The target is a bacterial uroporphyrinogen decarboxylase (URO-D) domain-containing protein. Its site is a strand flanked by helices and loops.

Target sequence: MSSSMSSRERVLATLQHQETDRVPINYSANPGIDTRLKAHFGLDPRDSEGLRQRLGVDFREVACRYAGPRLHAELPDRRVDPVWGRRTRWIEHESGGYWDYCDFPLRDADEGAVADWPSPSPDDYDYNQMVAEARRLRELGVAVFYG

Starting 79-residue minibinder: GRDRELYDFDYYSDDYYVHVEIERYYDDDGRPDYFLTISISGRNGDFASLEAFFYYDPSDFFFFPDDDYLLHFFLLDFD

Predicted starting complex, target first:
Amino acid sequence: MSSSMSSRERVLATLQHQETDRVPINYSANPGIDTRLKAHFGLDPRDSEGLRQRLGVDFREVACRYAGPRLHAELPDRRVDPVWGRRTRWIEHESGGYWDYCDFPLRDADEGAVADWPSPSPDDYDYNQMVAEARRLRELGVAVFYG
Amino acid sequence: GRDRELYDFDYYSDDYYVHVEIERYYDDDGRPDYFLTISISGRNGDFASLEAFFYYDPSDFFFFPDDDYLLHFFLLDFD
């Protein structure tokens, strides 16, 4: 008799605090590491689903793709998210370093500065693509969430 | 309530930084939920993270990998 759990079943059982065959997991990476992992498994560089299946990832994120203008200017010495403006810089240590959030412009902002912070309009997103992707992923038996 | 129990481990190399964190949250029924996050940040802008959700304290099971690819993934050298 089969007793295997689908990814969706595993996630739902975990959220209900019920026993599962293994813990549910998620994975994310930018292109550099993502490409190296795909090469390791002999996968096409565009085969993101194949990688997640090989890794046993239970979650798939869907999001509306931003299709509007860049809202936050680039800066020369740090990375700036074009939609929400989050900033990171490389922090060096004796044996290496890491990217860390920096320049928290809203940390001490007054109410007017927060209200004036550039933020995207709901109209700048492609909802039809998100819905279609969610339907496709649900057919795979995975747990779909909006990120 | 929202109590957090943190496990923090940081590893630095010439090319990247690894962070391991376990956080505890209590749901409305007072039952604990645990989130394990393992992230890697590279000097060239590379980033990856693995996140796992547990309904039990993972400290007892975190380093007993079976076919758990999460632990194999982070124990394997990316080189």

The binder's fourth strand pairs with the target backbone from Pro24 to Asn30, while its helix rests against target Tyr27 and Leu55. Every structure and outcome here is computed rather than measured. Mutations are always in the binder, and they carry forward only when a candidate becomes the running best.

## Candidate 1

In R43H/D46T/A48R, the original Arg43 has no steady contact, Asp46 touches target Ile33 and forms a salt bridge with target Arg36, and Ala48 sits against target Ala29 and Ile33. True or false: this candidate binds less well than the start?

Prediction: True, it binds less well. No reliable pose emerges, though arginine may be too bulky for alanine's place.

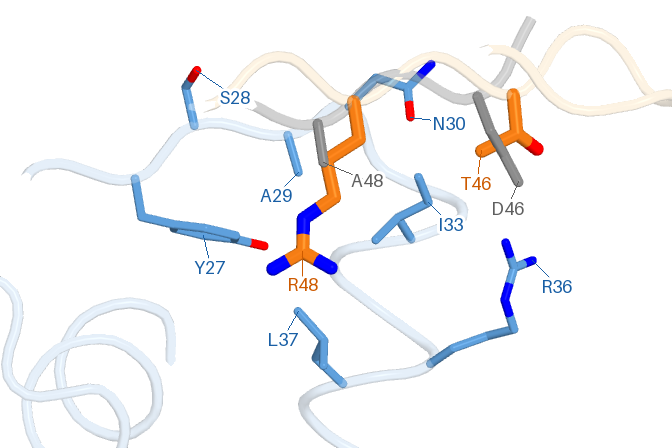
D46T/A48R overlaid on the earlier pose near target Ala29, Ile33 and Arg36, with old side chains gray, new ones orange and target residues blue. In every panel, a dashed line is a polar contact in that particular model; the text follows the consensus of the predictions, so the two can differ.

## Candidate 2

D46Y/L50E/L70Q replaces the salt-bridging Asp46, along with Leu50, which grazes target Asn26, and Leu70, which lacks a steady contact. What's the binding verdict?

Prediction: Unfavorable, with weaker binding. The pose is uncertain. Losing the salt bridge or making two leucines polar could be responsible.

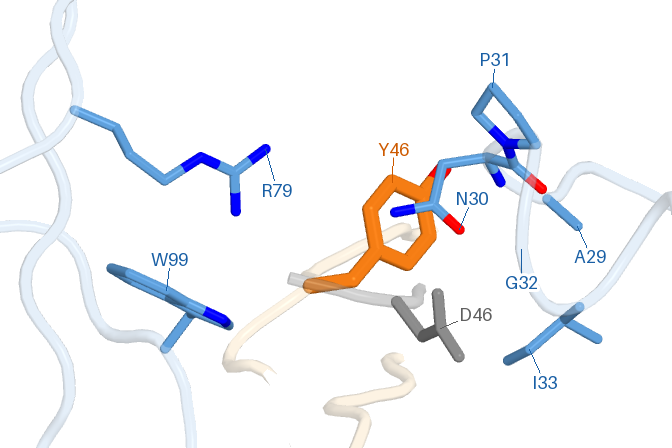
D46Y overlaid on the earlier pose near target Asn30, Gly32 and Ile33.

## Candidate 3

On the pairing strand, Ser49 hydrogen-bonds to target Ser28, and Phe54 rests on target Val23. Does S49G/F54V outperform the running best at binding?

Prediction: No, it underperforms. Its placement is unresolved, but flexible glycine may loosen the strand.

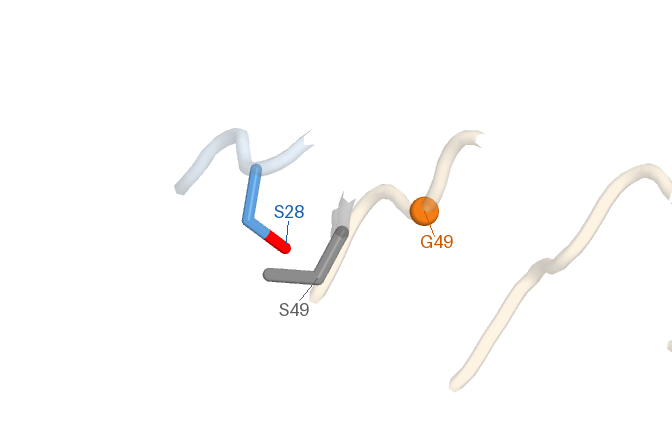
S49G beside target Ser28.

## Candidate 4

Phe47 pairs its backbone with target Asn30, at the opposite end of the strand from Phe54 and its contact with target Val23. Does F47Y/F54M raise, lower or preserve binding?

Prediction: It raises binding and becomes the running best. Both new residues keep the old contacts, and binder Leu76 now meets target Ile33. The helix may settle better, though neither mutation can be credited alone.

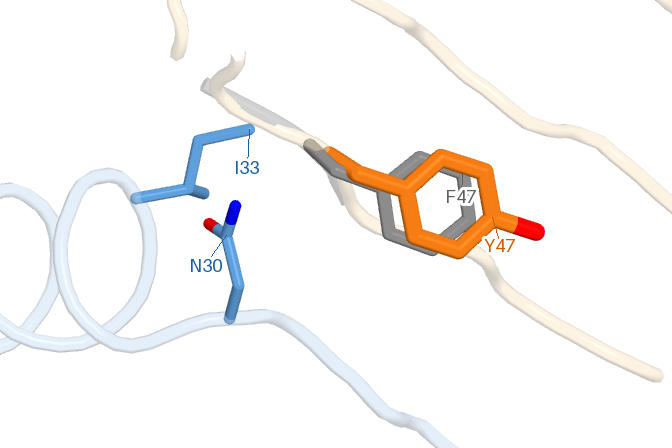
F47Y near target Asn30 and Ile33, with the old binder overlaid on the new pose.

## Candidate 5

Asp33 hydrogen-bonds to target His17, Arg43 has no lasting partner, and Phe78 leans on target Arg36. Does D33H/R43L/F78E leave binding intact?

Prediction: No, it greatly impairs binding. Without a dependable pose, disruption at target His17 or Arg36 is only a guess.

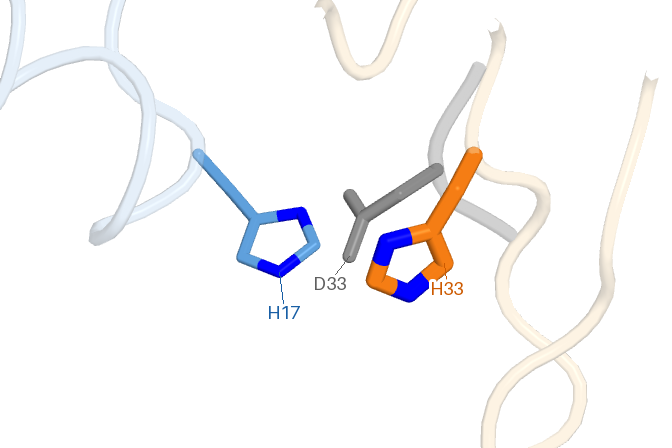
D33H beside target His17.

## Candidate 6

Pro32 brushes target His17, and Glu51 pairs its backbone with target Asn26. True or false: P32G/E51N binds less well than the running best?

Prediction: True, far less well. The binder cannot be placed reliably. Glycine and asparagine are both poor strand formers, which may unsettle the sheet.

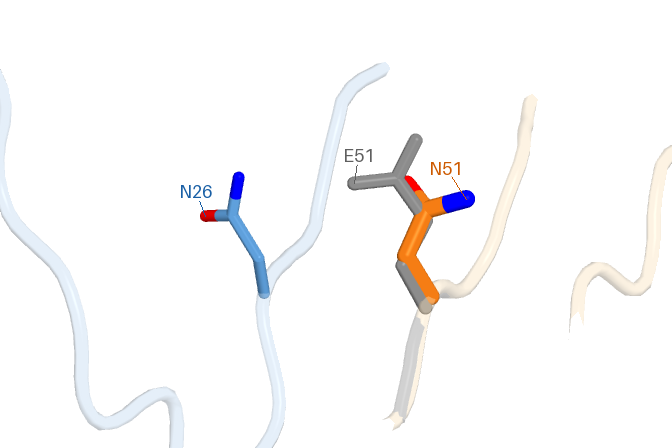
E51N beside target Asn26.

## Candidate 7

Tyr47 holds target Asn30 through its backbone, while Asp77 on the helix makes no steady contact. What's the binding verdict on Y47W/D77I?

Prediction: Favorable, with stronger binding and a new running best. Trp47 keeps the backbone bonds and lies across target Ser28, Ala29 and Asn30. Ile77 meets target Ile33, and its backbone bonds to target Arg36. The added packing plausibly outweighs the losses, which include the salt bridge from binder Asp46.

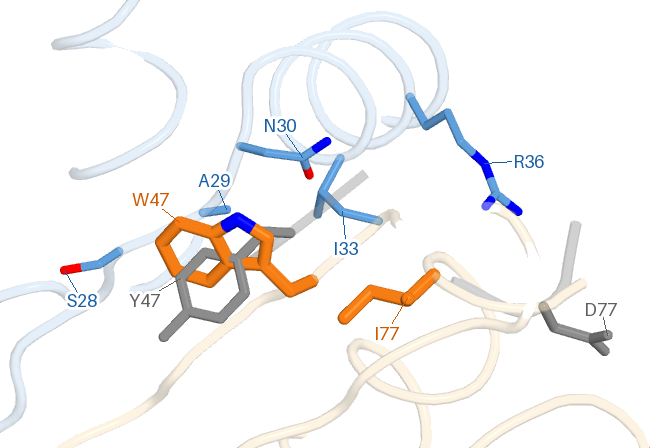
Y47W/D77I with target Ser28, Ala29, Asn30, Ile33 and Arg36.

## Candidate 8

Ser49 pairs with target Ser28, while Phe53 pairs with target Pro24 and presses against target Thr14 and Leu15. Does S49G/F53N outperform the running best at binding?

Prediction: No, it underperforms by a wide margin. No clear pose forms. A looser strand and the loss of a hydrophobic ring may both contribute.

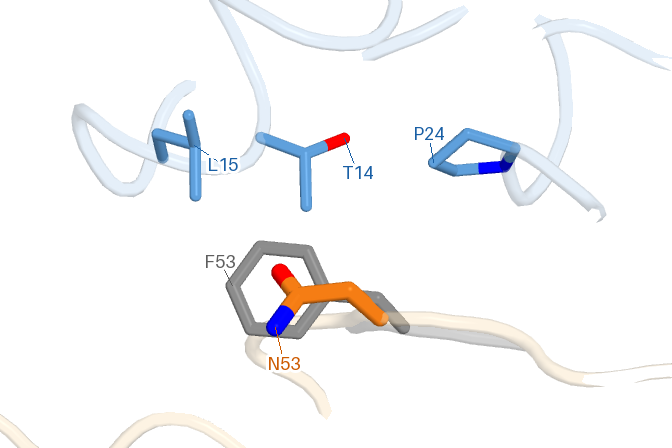
F53N near target Thr14, Leu15 and Pro24.

## Candidate 9

Asp33 bonds to target His17, Tyr55 lies against target Thr14, His17 and Gln18, and Phe73 touches target Tyr27. Does D33N/Y55W/F73L raise, lower or preserve binding?

Prediction: It raises binding and becomes the running best. Asn33 keeps its hydrogen bond, suggesting that charge is unnecessary there. Trp55 retains the packing but loses a bond to the target Glu19 backbone, and Leu73 meets target Leu55. These contacts do not clearly explain the gain.

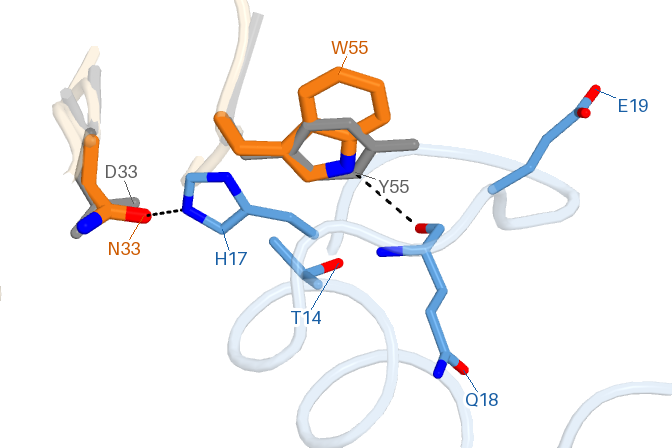
Y55W/D33N with target Thr14, His17, Gln18 and Glu19.

## Candidate 10

Leu73 touches target Leu55, while Leu76 rests on target His40 and bonds through its backbone to target Arg36. Does L73I/L76F leave binding intact?

Prediction: Yes, essentially untouched, so the running best stays. Ile73 grazes target Leu37 and Phe41, and Phe76 remains on target His40. These hydrophobic exchanges seem tolerable.

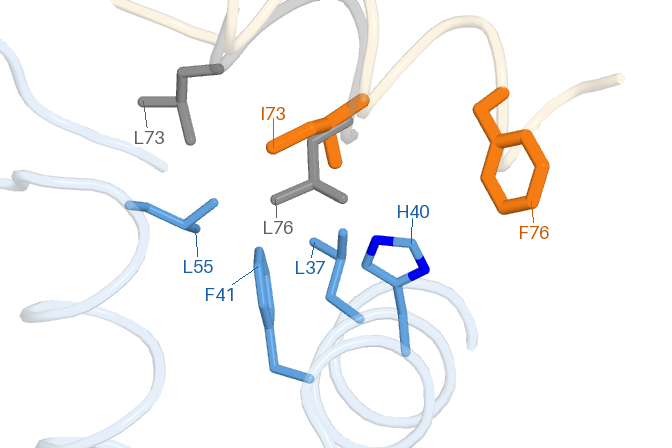
L73I/L76F near target Leu37, His40, Phe41 and Leu55, with the old binder overlaid on the new pose.

## Candidate 11

D46Y/L73A/L76N changes those same leucines, plus Asp46, which bonds to target Asn30 and touches target Ile33. True or false: this candidate binds less well than the running best?

Prediction: True, far less well. Tyr46 reaches target Gly32, Ile33, Arg36 and Ser95, but Ala73 scarcely meets the target and Asn76 loses contact. The new interactions may not repay the lost aspartate bond and helix packing.

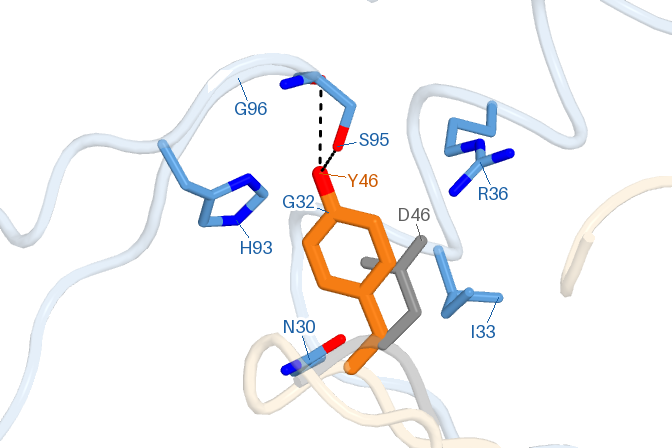
D46Y among target Asn30, Gly32, Ile33, Arg36 and Ser95.

## Candidate 12

Leu50 touches target Tyr27, Phe53 sits against target Pro24 and Phe59, and Leu70 skims target Val23 and Ile25. What's the binding verdict on L50K/F53L/L70Q?

Prediction: Unfavorable, with much weaker binding. Lys50 meets target Ile25, which Gln70 only brushes, and Leu53 turns to target Thr14 and Leu15. Its backbone pairing survives, so poorer hydrophobic packing is a likely cause.

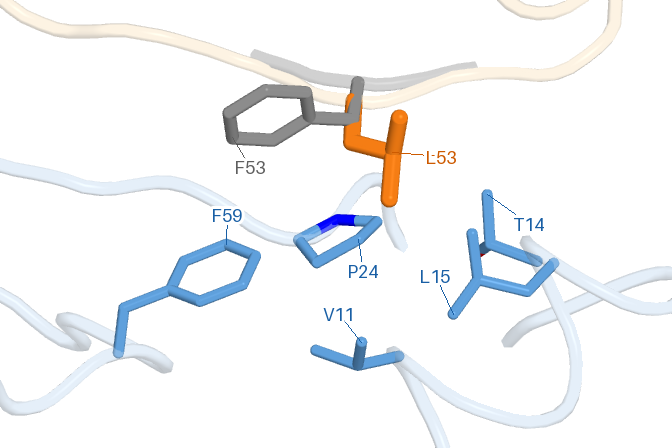
F53L among target Thr14, Leu15, Pro24 and Phe59.

## Candidate 13

Ser49 pairs with target Ser28, and Phe78 now only grazes target Arg36. Does S49G/F78E outperform the running best at binding?

Prediction: No, it underperforms. Gly49 keeps the pairing, but Glu78 finds no steady partner and the pose shifts. Glycine's flexibility is again a suspect, although it is never tested alone.

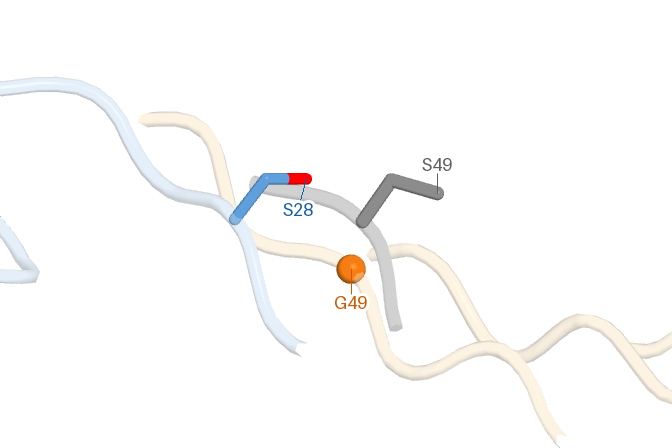
S49G beside target Ser28, with the old binder overlaid on the new pose.

## Candidate 14

Asp46 hydrogen-bonds to target Asn30, and Glu51 holds target Asn26 by both backbone and side chain. Does D46G/E51G raise, lower or preserve binding?

Prediction: It lowers binding sharply. Gly46 hardly reaches target Asn30 and Ser95, and Gly51 keeps only the backbone pairing. The missing side chains probably supply both polar bonds and strand stiffness.

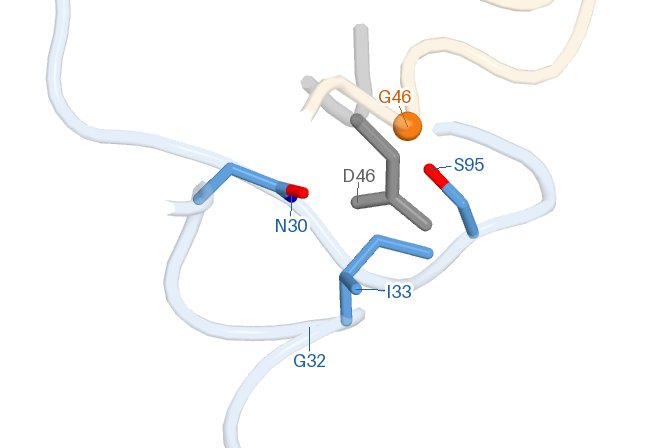
D46G near target Asn30, Gly32, Ile33 and Ser95.

## Candidate 15

Arg31 rests on target His17, Ala48 on target Ala29, and Leu76 on target His40. Does R31I/A48S/L76K leave binding intact?

Prediction: No, it severely impairs binding. No trustworthy pose shows why. Serine may suit the small nonpolar contact poorly, or lysine may be repelled by target Arg36.

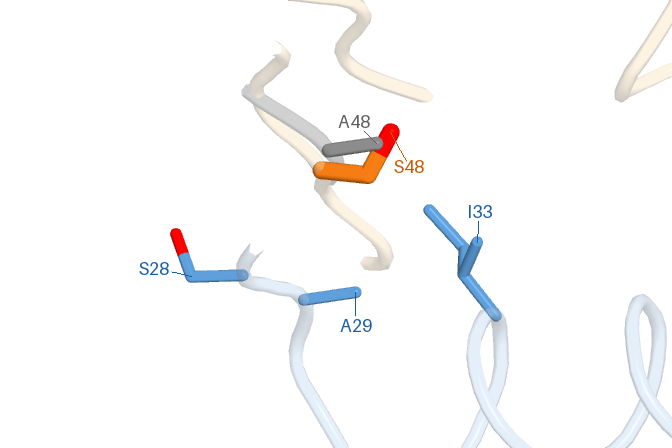
A48S near target Ser28, Ala29 and Ile33.

## Candidate 16

Leu6 has no steady target contact, Ser49 pairs with target Ser28, and Leu76 engages target Arg36 and His40. True or false: L6V/S49T/L76E binds less well than the running best?

Prediction: False; it binds better and becomes the running best. Thr49 keeps the pairing, neither Val6 nor Glu76 holds the target, and binder Phe74 gains contact with target Leu55. Threonine's preference for strands may help, though its effect is not isolated.

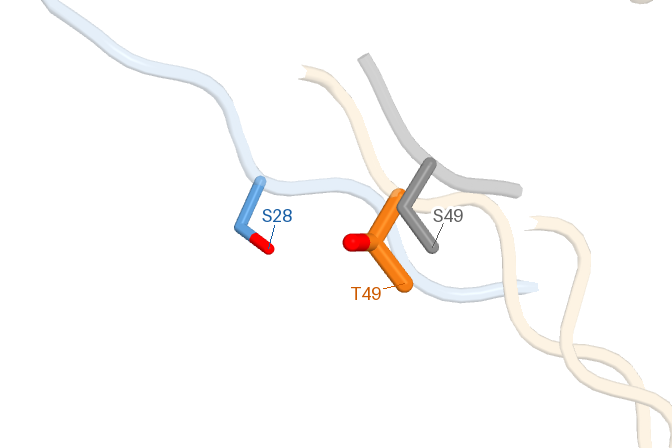
S49T beside target Ser28.

## Candidate 17

Leu70 now touches target Leu55, and Phe74 nestles among target Tyr27, Leu37 and Leu55. What's the binding verdict on L70E/F74R?

Prediction: Unfavorable, with much weaker binding. Neither new residue makes a steady contact, and binder Leu73 leaves target Leu37 and His40. Charged groups probably cannot be buried in this hydrophobic patch.

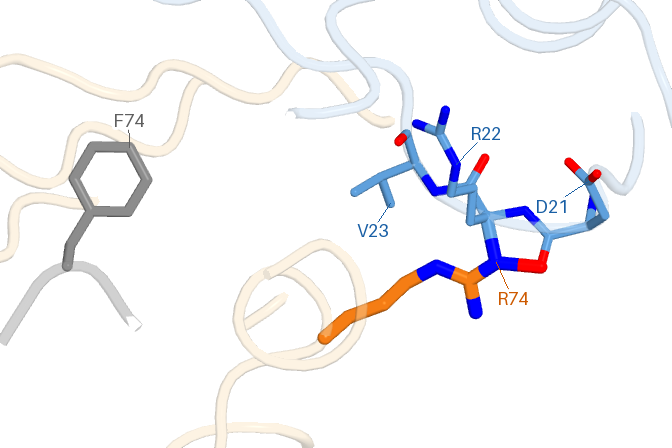
F74R with target Asp21, Arg22 and Val23, and the old binder overlaid on the new pose.

## What the target wants

The overall best is candidate 16, which differs from the start by L6V/D33N/F47W/S49T/F54M/Y55W/F73L/L76E/D77I. It is predicted to bind far better, with a confidently modelled interface.

Final sequence: GRDREVYDFDYYSDDYYVHVEIERYYDDDGRPNYFLTISISGRNGDWATLEAFMWYDPSDFFFFPDDDYLLHLFLEIFD

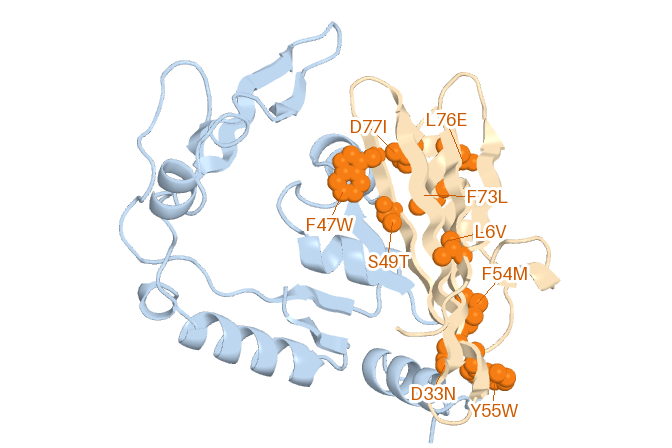
The final complex, with the target pale blue, the binder pale orange and side chains that differ from the start as orange spheres.

The predictions favor a firm binder strand whose positions 47, 49, 51 and 53 pair with target Asn30, Ser28, Asn26 and Pro24. Since mutations come in groups, individual preferences are inferences. The favored strand has aspartate at 46 and glutamate at 51 for polar bonds, large aromatics at 47 and 53, alanine at 48, threonine at 49, and hydrophobic residues at 50 and 54. Around target His17, the binder offers Arg31, a hydrogen-bonding side chain at 33 and an aromatic at 55.

On the binder helix, the predictions favor hydrophobic residues at 70, 73, 74, 77 and 78, covering target Tyr27, Ile33, Leu37, Phe41 and Leu55, while binder position 76 can take glutamate. They argue against charge on that hydrophobic face, glycine in the pairing strand, and replacing binder Asp46 or Phe53.